# Exploring a minibinder interface with Neisseria cytochrome C

The target is cytochrome C from Neisseria.

Target sequence: MNTKATLTAVLLLAASATFAAPAENDKQQGIEAFCNAAANMAYDSMLSGLKGEKRPAIQKKLEAKYLKPFADDKNLSGIMGEQIKYALKKTEVILKEAKQAGLKVKPAEYEELAMEAGRAEMEVCMKNMAE

Starting binder: MLSVAERMAEILEKFLKEKDGMSSKEIKEKAKKVAEELIKIKNGDDDDDDDDDDEIIYAFFNILFKLIYFA

Co-folded model of the target and the binder:
Amino acid sequence: MNTKATLTAVLLLAASATFAAPAENDKQQGIEAFCNAAANMAYDSMLSGLKGEKRPAIQKKLEAKYLKPFADDKNLSGIMGEQIKYALKKTEVILKEAKQAGLKVKPAEYEELAMEAGRAEMEVCMKNMAE
Amino acid sequence: MLSVAERMAEILEKFLKEKDGMSSKEIKEKAKKVAEELIKIKNGDDDDDDDDDDEIIYAFFNILFKLIYFA
């Protein structure tokens, strides 16, 4: 149907037609939902990478969770695809640098590091949206 | 010889200057086309030239998302 309705169905853009919410409140909620999805991607990607999963396998999981729900919106699918690539690249670079530095991450530390990746991504996404 | 990020930045900057004279509907429609063009440029690129530009390119797509859906 409408591109905004697709965005609302997954990212909490409570649709227009019901309308109680002011347009500015809907914008802020949509931006926050999008950036929360980006943060969750970074978390999921880092956690999977720390557990030893390879990039192609991680990519398939992220696509199923974050891209498939938007298959009917070509622009959002395209943007989510770029978000997925970015998350995978960051994970790959960080783990490569840790290995080169001789750092060994214990399984007990995986959750904390993945959460840190997610928090960092939330900050970046929200900063870019304020522009 | 412009990098991928510089080529994308030129396209986005031109659009951002032009949008001051556009309606909300026009901005959204043009932003969709700009996003498609940037994706094509990125997909047509050789590998290994995205090492320190990734955050900049990522920001471009965040800006375009905002304009496509909330202009």

Every structure and binding outcome here is a computer model's prediction about the interface, not a measurement.

## Polar contacts and the ends of the interface

The first round paired N43H with Y58N. The binder's N43, on helix 2, hydrogen-bonded to target K85. Its Y58, on helix 3, lay against target Q83, Y86, E121 and V124, with hydrogen bonds to Q83 and E121. The pair was computed to be strongly unfavorable, and no reliable pose emerged. Asparagine covers much less surface than tyrosine, which may have hurt, though the histidine could also have been responsible.

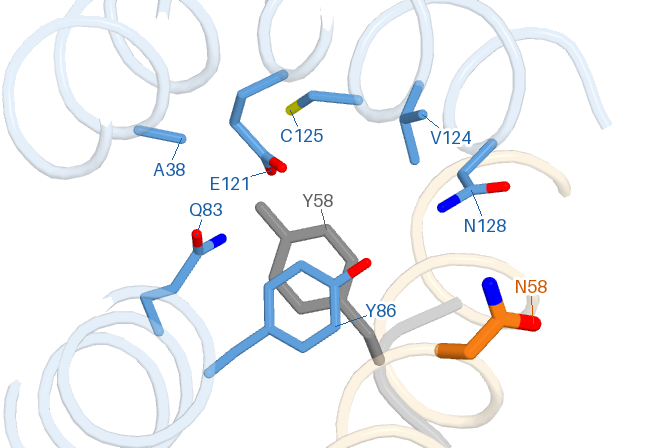
Y58N overlaid on the earlier pose near target Q83, Y86, E121 and V124, with the old side chain gray, the new one orange and target residues blue. Each close-up shows one of several predicted models, with close polar atoms joined by dashes; the text follows the consensus of the predictions, so the two can differ.

Next came K32T and F70Y. Binder K32 rested on target N75, while binder F70 covered target K27, G30 and I31. Together these changes were computed to be highly unfavorable, leaving the binder's placement uncertain. Threonine may have been too short to reach the target, or the added hydroxyl may have fitted poorly against the surface around G30.

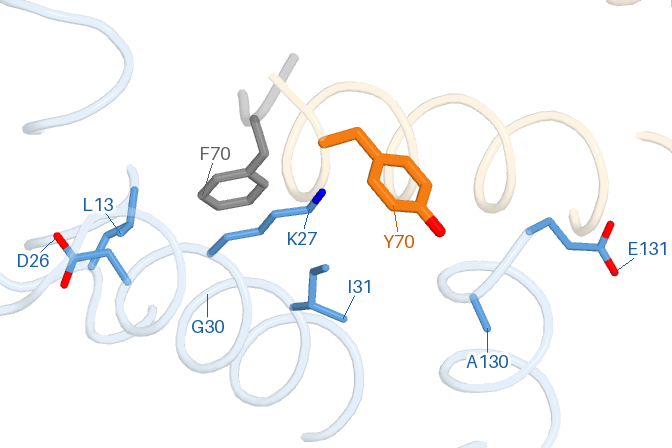
F70Y overlaid on the earlier pose beside target K27, G30 and I31.

Round 3 tested K66L alone. The binder's lysine ran along target K27, I31 and M129 and hydrogen-bonded to the backbone of M129 and E131. This single change was computed to be very unfavorable. The pose shifted, and leucine touched target F19 and M129 instead. Binder A35, E36 and D54 found new contacts, but binder N62 and Y69 lost their hydrogen bonds to target N128 and D73. Lysine probably helped locate the helix by combining a long nonpolar stem with a tip that donates hydrogen bonds, something leucine cannot do.

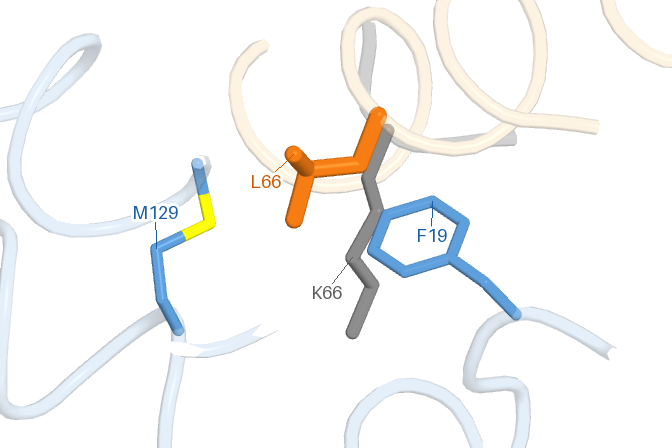
K66L near target F19 and M129, with the old binder overlaid on the new pose.

## Helix 2 and its neighbors on helix 3

Round 4 combined K42G, D54N and Y69H. Binder K42 formed a salt bridge with target E82, and binder D54 leaned on target Y86. Binder Y69 touched target L7 and hydrogen-bonded to D73 and the backbone of L76. The combination was computed to be severely unfavorable, with no dependable docking arrangement. Glycine removes the salt bridge and tends to destabilize helices, but that is only one candidate explanation among these changes.

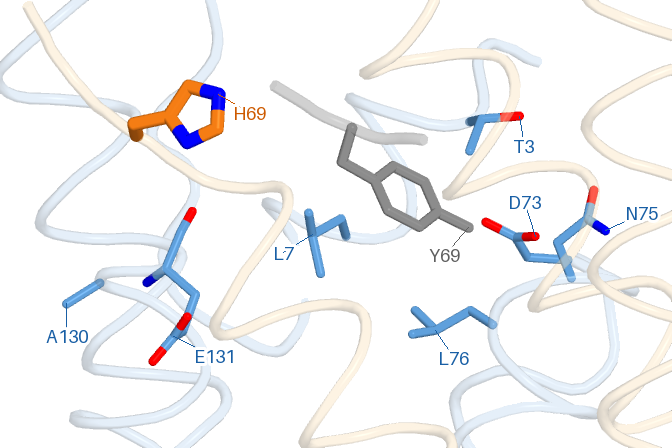
Y69H overlaid on the earlier pose near target L7, D73 and L76.

E36L and K42M followed. Binder E36 only grazed target N75, whereas binder K42 both lay against target E82 and paired with its charge. Here the effect was computed to be strongly unfavorable, and the model could not settle on a pose. Methionine keeps much of lysine's length without its charge, so the missing salt bridge is a plausible cause, although E36L may have contributed.

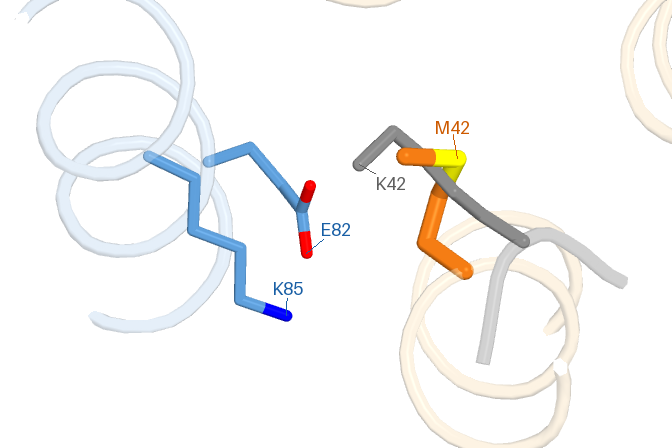
K42M with target E82 and K85.

In round 6 the changes were I39D and F65L. Binder I39 sat over target G78, and binder F65 nestled among target L7, F34, L76, I79 and M129. They were computed to be unfavorable by a wide margin and gave no trustworthy pose. Either could have disturbed the packing: aspartate puts charge where a nonpolar group sat, and leucine fills less space than phenylalanine.

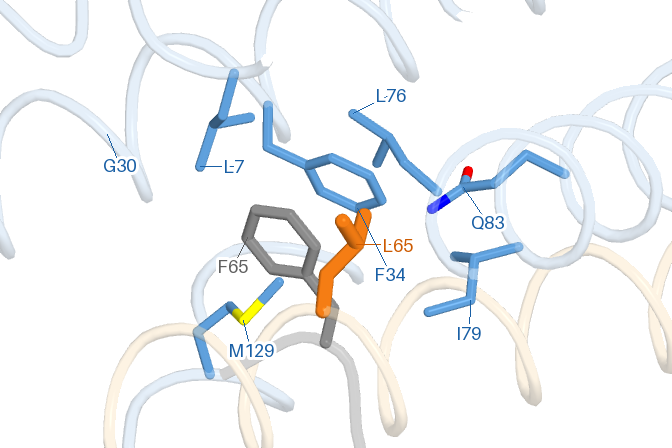
F65L overlaid on the earlier pose among target L7, F34, L76, I79 and M129.

## Along helix 3

Round 7 made one change, A59M, where the binder's alanine touched target N128. It was computed to be essentially neutral. Methionine touched the same residue and gained no other partner, suggesting room for a larger side chain but little reward for it. The starting design remained the current lead.

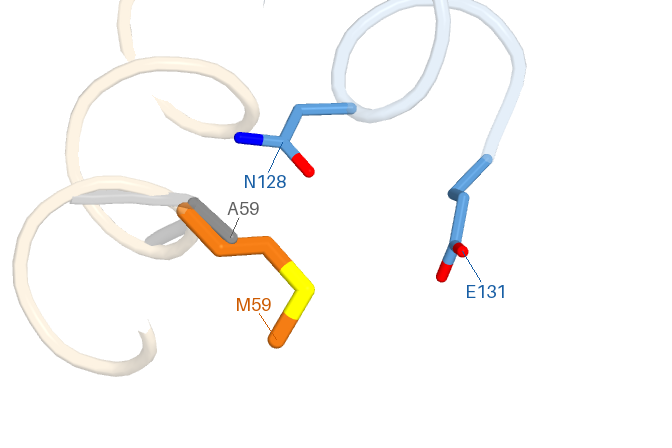
A59M beside target N128 and E131.

F61Y, F65Y and K66M went in together in round 8. Binder F61 lay against target E82, binder F65 occupied the hydrophobic patch around target F34, and binder K66 bonded to the target backbone at M129 and E131. The set was computed to be highly unfavorable, and no convincing complex formed. Methionine, like leucine earlier, lacks the lysine's donor group. A hydroxyl in the nonpolar surroundings of position 65 may have added to the cost.

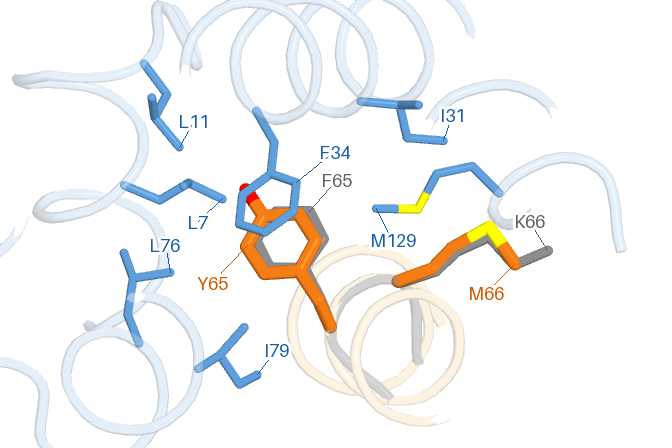
F65Y and K66M overlaid on the earlier pose near target I31, F34, L76, I79 and M129.

Round 9 tried F61L and Y69F, altering the binder's ring against target E82 and its tyrosine bonded to target D73 and L76. Their joint effect was computed to be very unfavorable, with the pose unresolved. Position 61 lost its ring and position 69 its hydroxyl, but the result could not say which mattered.

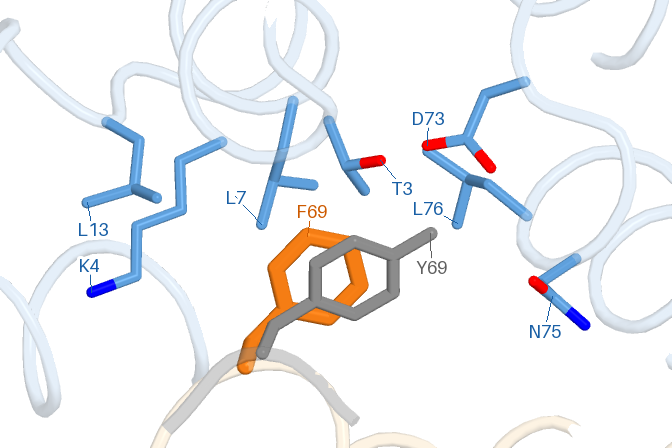
Y69F overlaid on the earlier pose near target L7, D73 and L76.

Round 10 brought Y69E and F70V. These binder rings had contacted target L7, D73 and L76 on one side and target K27, G30 and I31 on the other. Replacing both was computed to be strongly unfavorable, and the binder had no well-defined placement. Glutamate may have been repelled by target D73, while valine probably covered less of the surface under the phenylalanine.

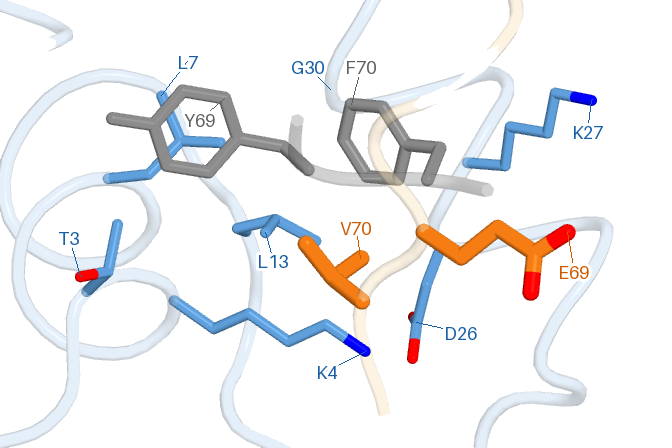
F70V and Y69E overlaid on the earlier pose near target L7, K27 and G30.

Round 11 combined I39L, N62Q and Y69M. Binder I39 covered target G78, and binder N62 touched target N128 and M129, hydrogen-bonding to the former. Binder Y69 held its contacts with target L7, D73 and L76. This combination was computed to be favorable, and it became the current lead.

L39 stayed on target G78, and M69 kept only a packing contact with target L76, so the tyrosine's hydrogen bonds were dispensable in this setting. Q62 reached target F34 and C125 and hydrogen-bonded to Q83, E121 and N128. Elsewhere, binder D51 paired with target K89, binder F61 met target I79, and binder F65 met the target's own F70. The binder's K32–N75, N43–K85 and Y58–V124 contacts with the target dropped away. Glutamine's extra reach into a polar cluster is an appealing explanation, though no change was tested alone.

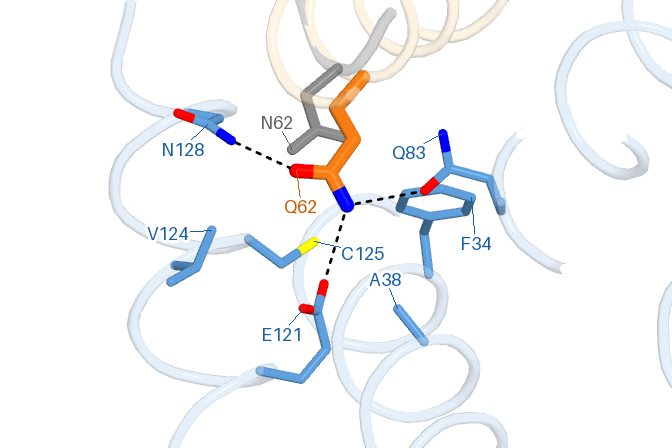
N62Q among target F34, Q83, E121, C125 and N128.

## The rim near target N75 and a binder loop

Round 12 tested K32R on the current lead, in which the binder's lysine only brushed target N75. The change was computed to be favorable and was carried forward. Arginine formed a salt bridge with target D73, and it both lay against N75 and hydrogen-bonded to it. Its longer side chain and broad charged tip probably engaged partners that lysine had not held.

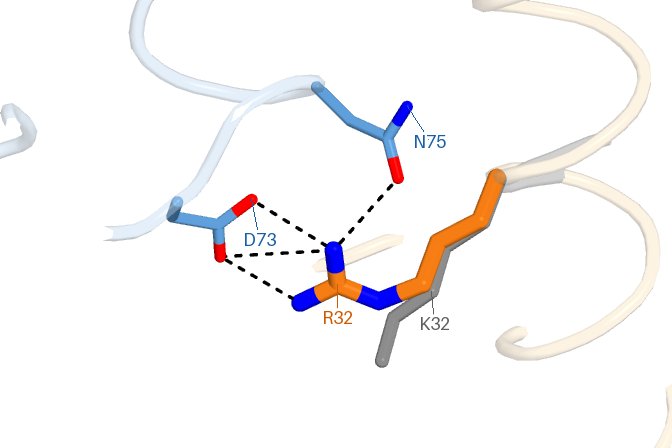
K32R with target D73 and N75.

Round 13 turned to D20L, in a binder loop with no persistent target contact. It was computed to be severely unfavorable, and the model no longer placed the binder reliably. The interface contacts do not explain this. Perhaps the loop needed a polar residue to keep the binder's shape.

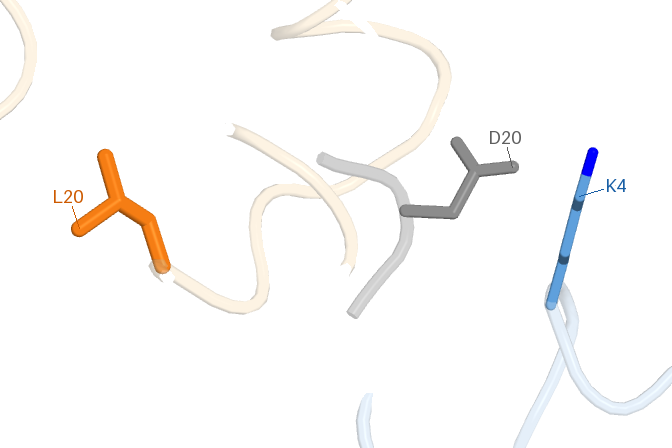
D20L overlaid on the earlier pose, with target K4.

D20E and E36A came next, changing the same loop aspartate and the binder glutamate that skimmed target N75. The pair was computed to be about neutral and was not kept. E20 made no lasting contact, and A36 still only grazed N75. Binder R32 lost its contacts with target N75, and binder Q62 its hydrogen bond to target Q83, at little apparent net cost. Tolerance of glutamate fitted the idea that position 20 prefers a polar or acidic group.

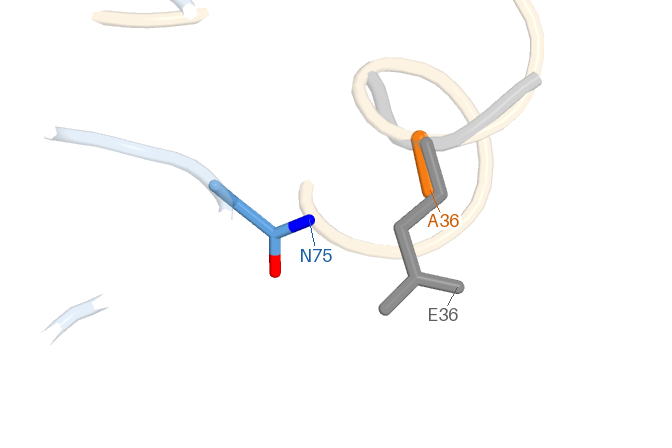
E36A beside target N75.

## The surface around target Q83 and the hydrophobic patch

Round 15 paired E36D with Y58M. Binder E36 had only a glancing contact with target N75. Binder Y58 lay on target Q83, Y86 and E121 and hydrogen-bonded to Q83 and E121. The two changes were computed to be favorable, giving a new current lead.

D36 remained peripheral, while M58 settled against target E82, Q83 and Y86. Binder R32 gained a backbone hydrogen bond with target N75, and binder K42 stopped packing on target E82 but kept the salt bridge. With Q62 already bonding to Q83 and E121, a flexible nonpolar neighbor may have fitted better than tyrosine, although E36D could share the credit.

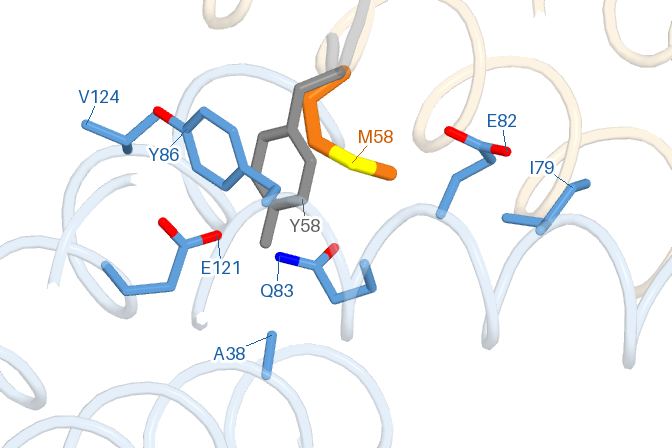
Y58M among target E82, Q83, Y86 and E121.

Round 16 introduced D45N, M58Y and Q62N. Binder D45, in a loop, had no regular target partner. Binder M58 rested on target E82, Q83 and Y86, and binder Q62 spanned target F34, Q83, E121, C125 and N128. The result was computed to be unfavorable.

N45 stayed clear of the target. Y58 recovered its hydrogen bonds to target Q83 and E121, but N62 reached only N128. Target Y86 gained a hydrogen bond from binder E55 and lost its contact with binder D54. The methionine and glutamine pair seemed to suit this surface better than the original residues, though D45N clouded the comparison.

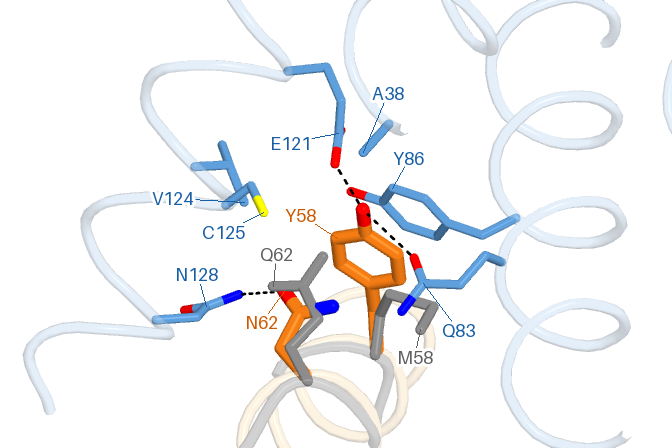
Q62N and M58Y near target Q83, Y86, E121, C125 and N128.

Round 17 combined R32L, F65M and M69L. Binder R32 engaged target D73 and N75, binder F65 sat among target F34, F70, L76, I79 and M80, and binder M69 touched target L76. These changes were computed to be strongly unfavorable.

L32 kept packing and a backbone hydrogen bond with target N75 but lost the salt bridge and side-chain hydrogen bond. M65 touched target F34, L76, I79 and M129, giving up F70 and M80, while L69 stayed on L76. Binder K42 regained its packing on target E82. The lost charge pair and the less completely filled patch are both likely contributors.

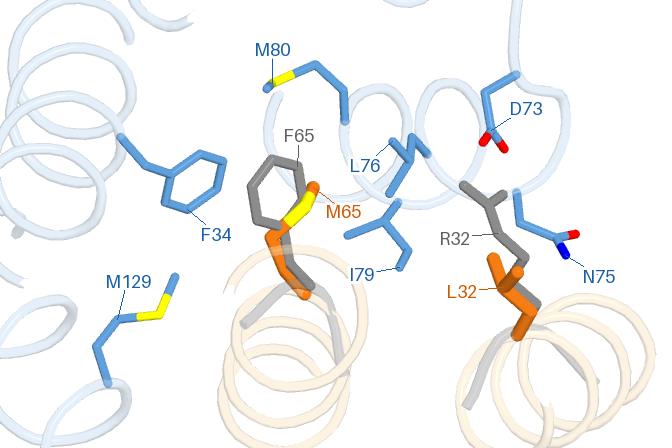
F65M and R32L near target F34, D73, N75, L76, I79 and M80.

## What this target wants from a binder

The best design overall came from round 15 and carried K32R, E36D, I39L, Y58M, N62Q and Y69M. It was computed to be far more favorable than the start, with a confidently predicted interface.

Final binder: MLSVAERMAEILEKFLKEKDGMSSKEIKEKARKVADELLKIKNGDDDDDDDDDDEIIMAFFQILFKLIMFA

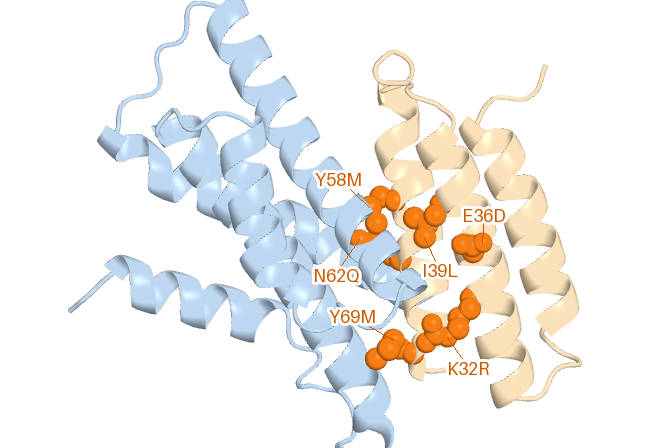
The final complex, with the target pale blue, the binder pale orange and side chains that differ from the start shown as orange spheres.

The predictions favor a nonpolar face on helix 3. Binder F65 filled the patch around target F34, L76, I79 and M80, supported by binder F61 on target I79, binder I68 and M69 on target L76, and binder F70 over target G30 and I31. Nearby, they favor an aliphatic residue at binder position 39 over target G78 and methionine at 58 against target Q83 and Y86. Most of these preferences came from grouped changes, so they remain tentative.

Around that face, the predictions favor long polar side chains: glutamine at 62 for target Q83, E121 and N128, lysine at 66 for the target's M129 backbone, and arginine at 32 for target D73. Single changes directly supported the last two. Binder K42, D51 and E55 completed the modelled rim by pairing with target E82, K89 and K90.

The predictions argue against leucine at binder position 66 or 20, and show no benefit from methionine at 59. With less certainty, they also discourage removing the positive charge at 32 or 42 and replacing the phenylalanines at 61, 65 and 70.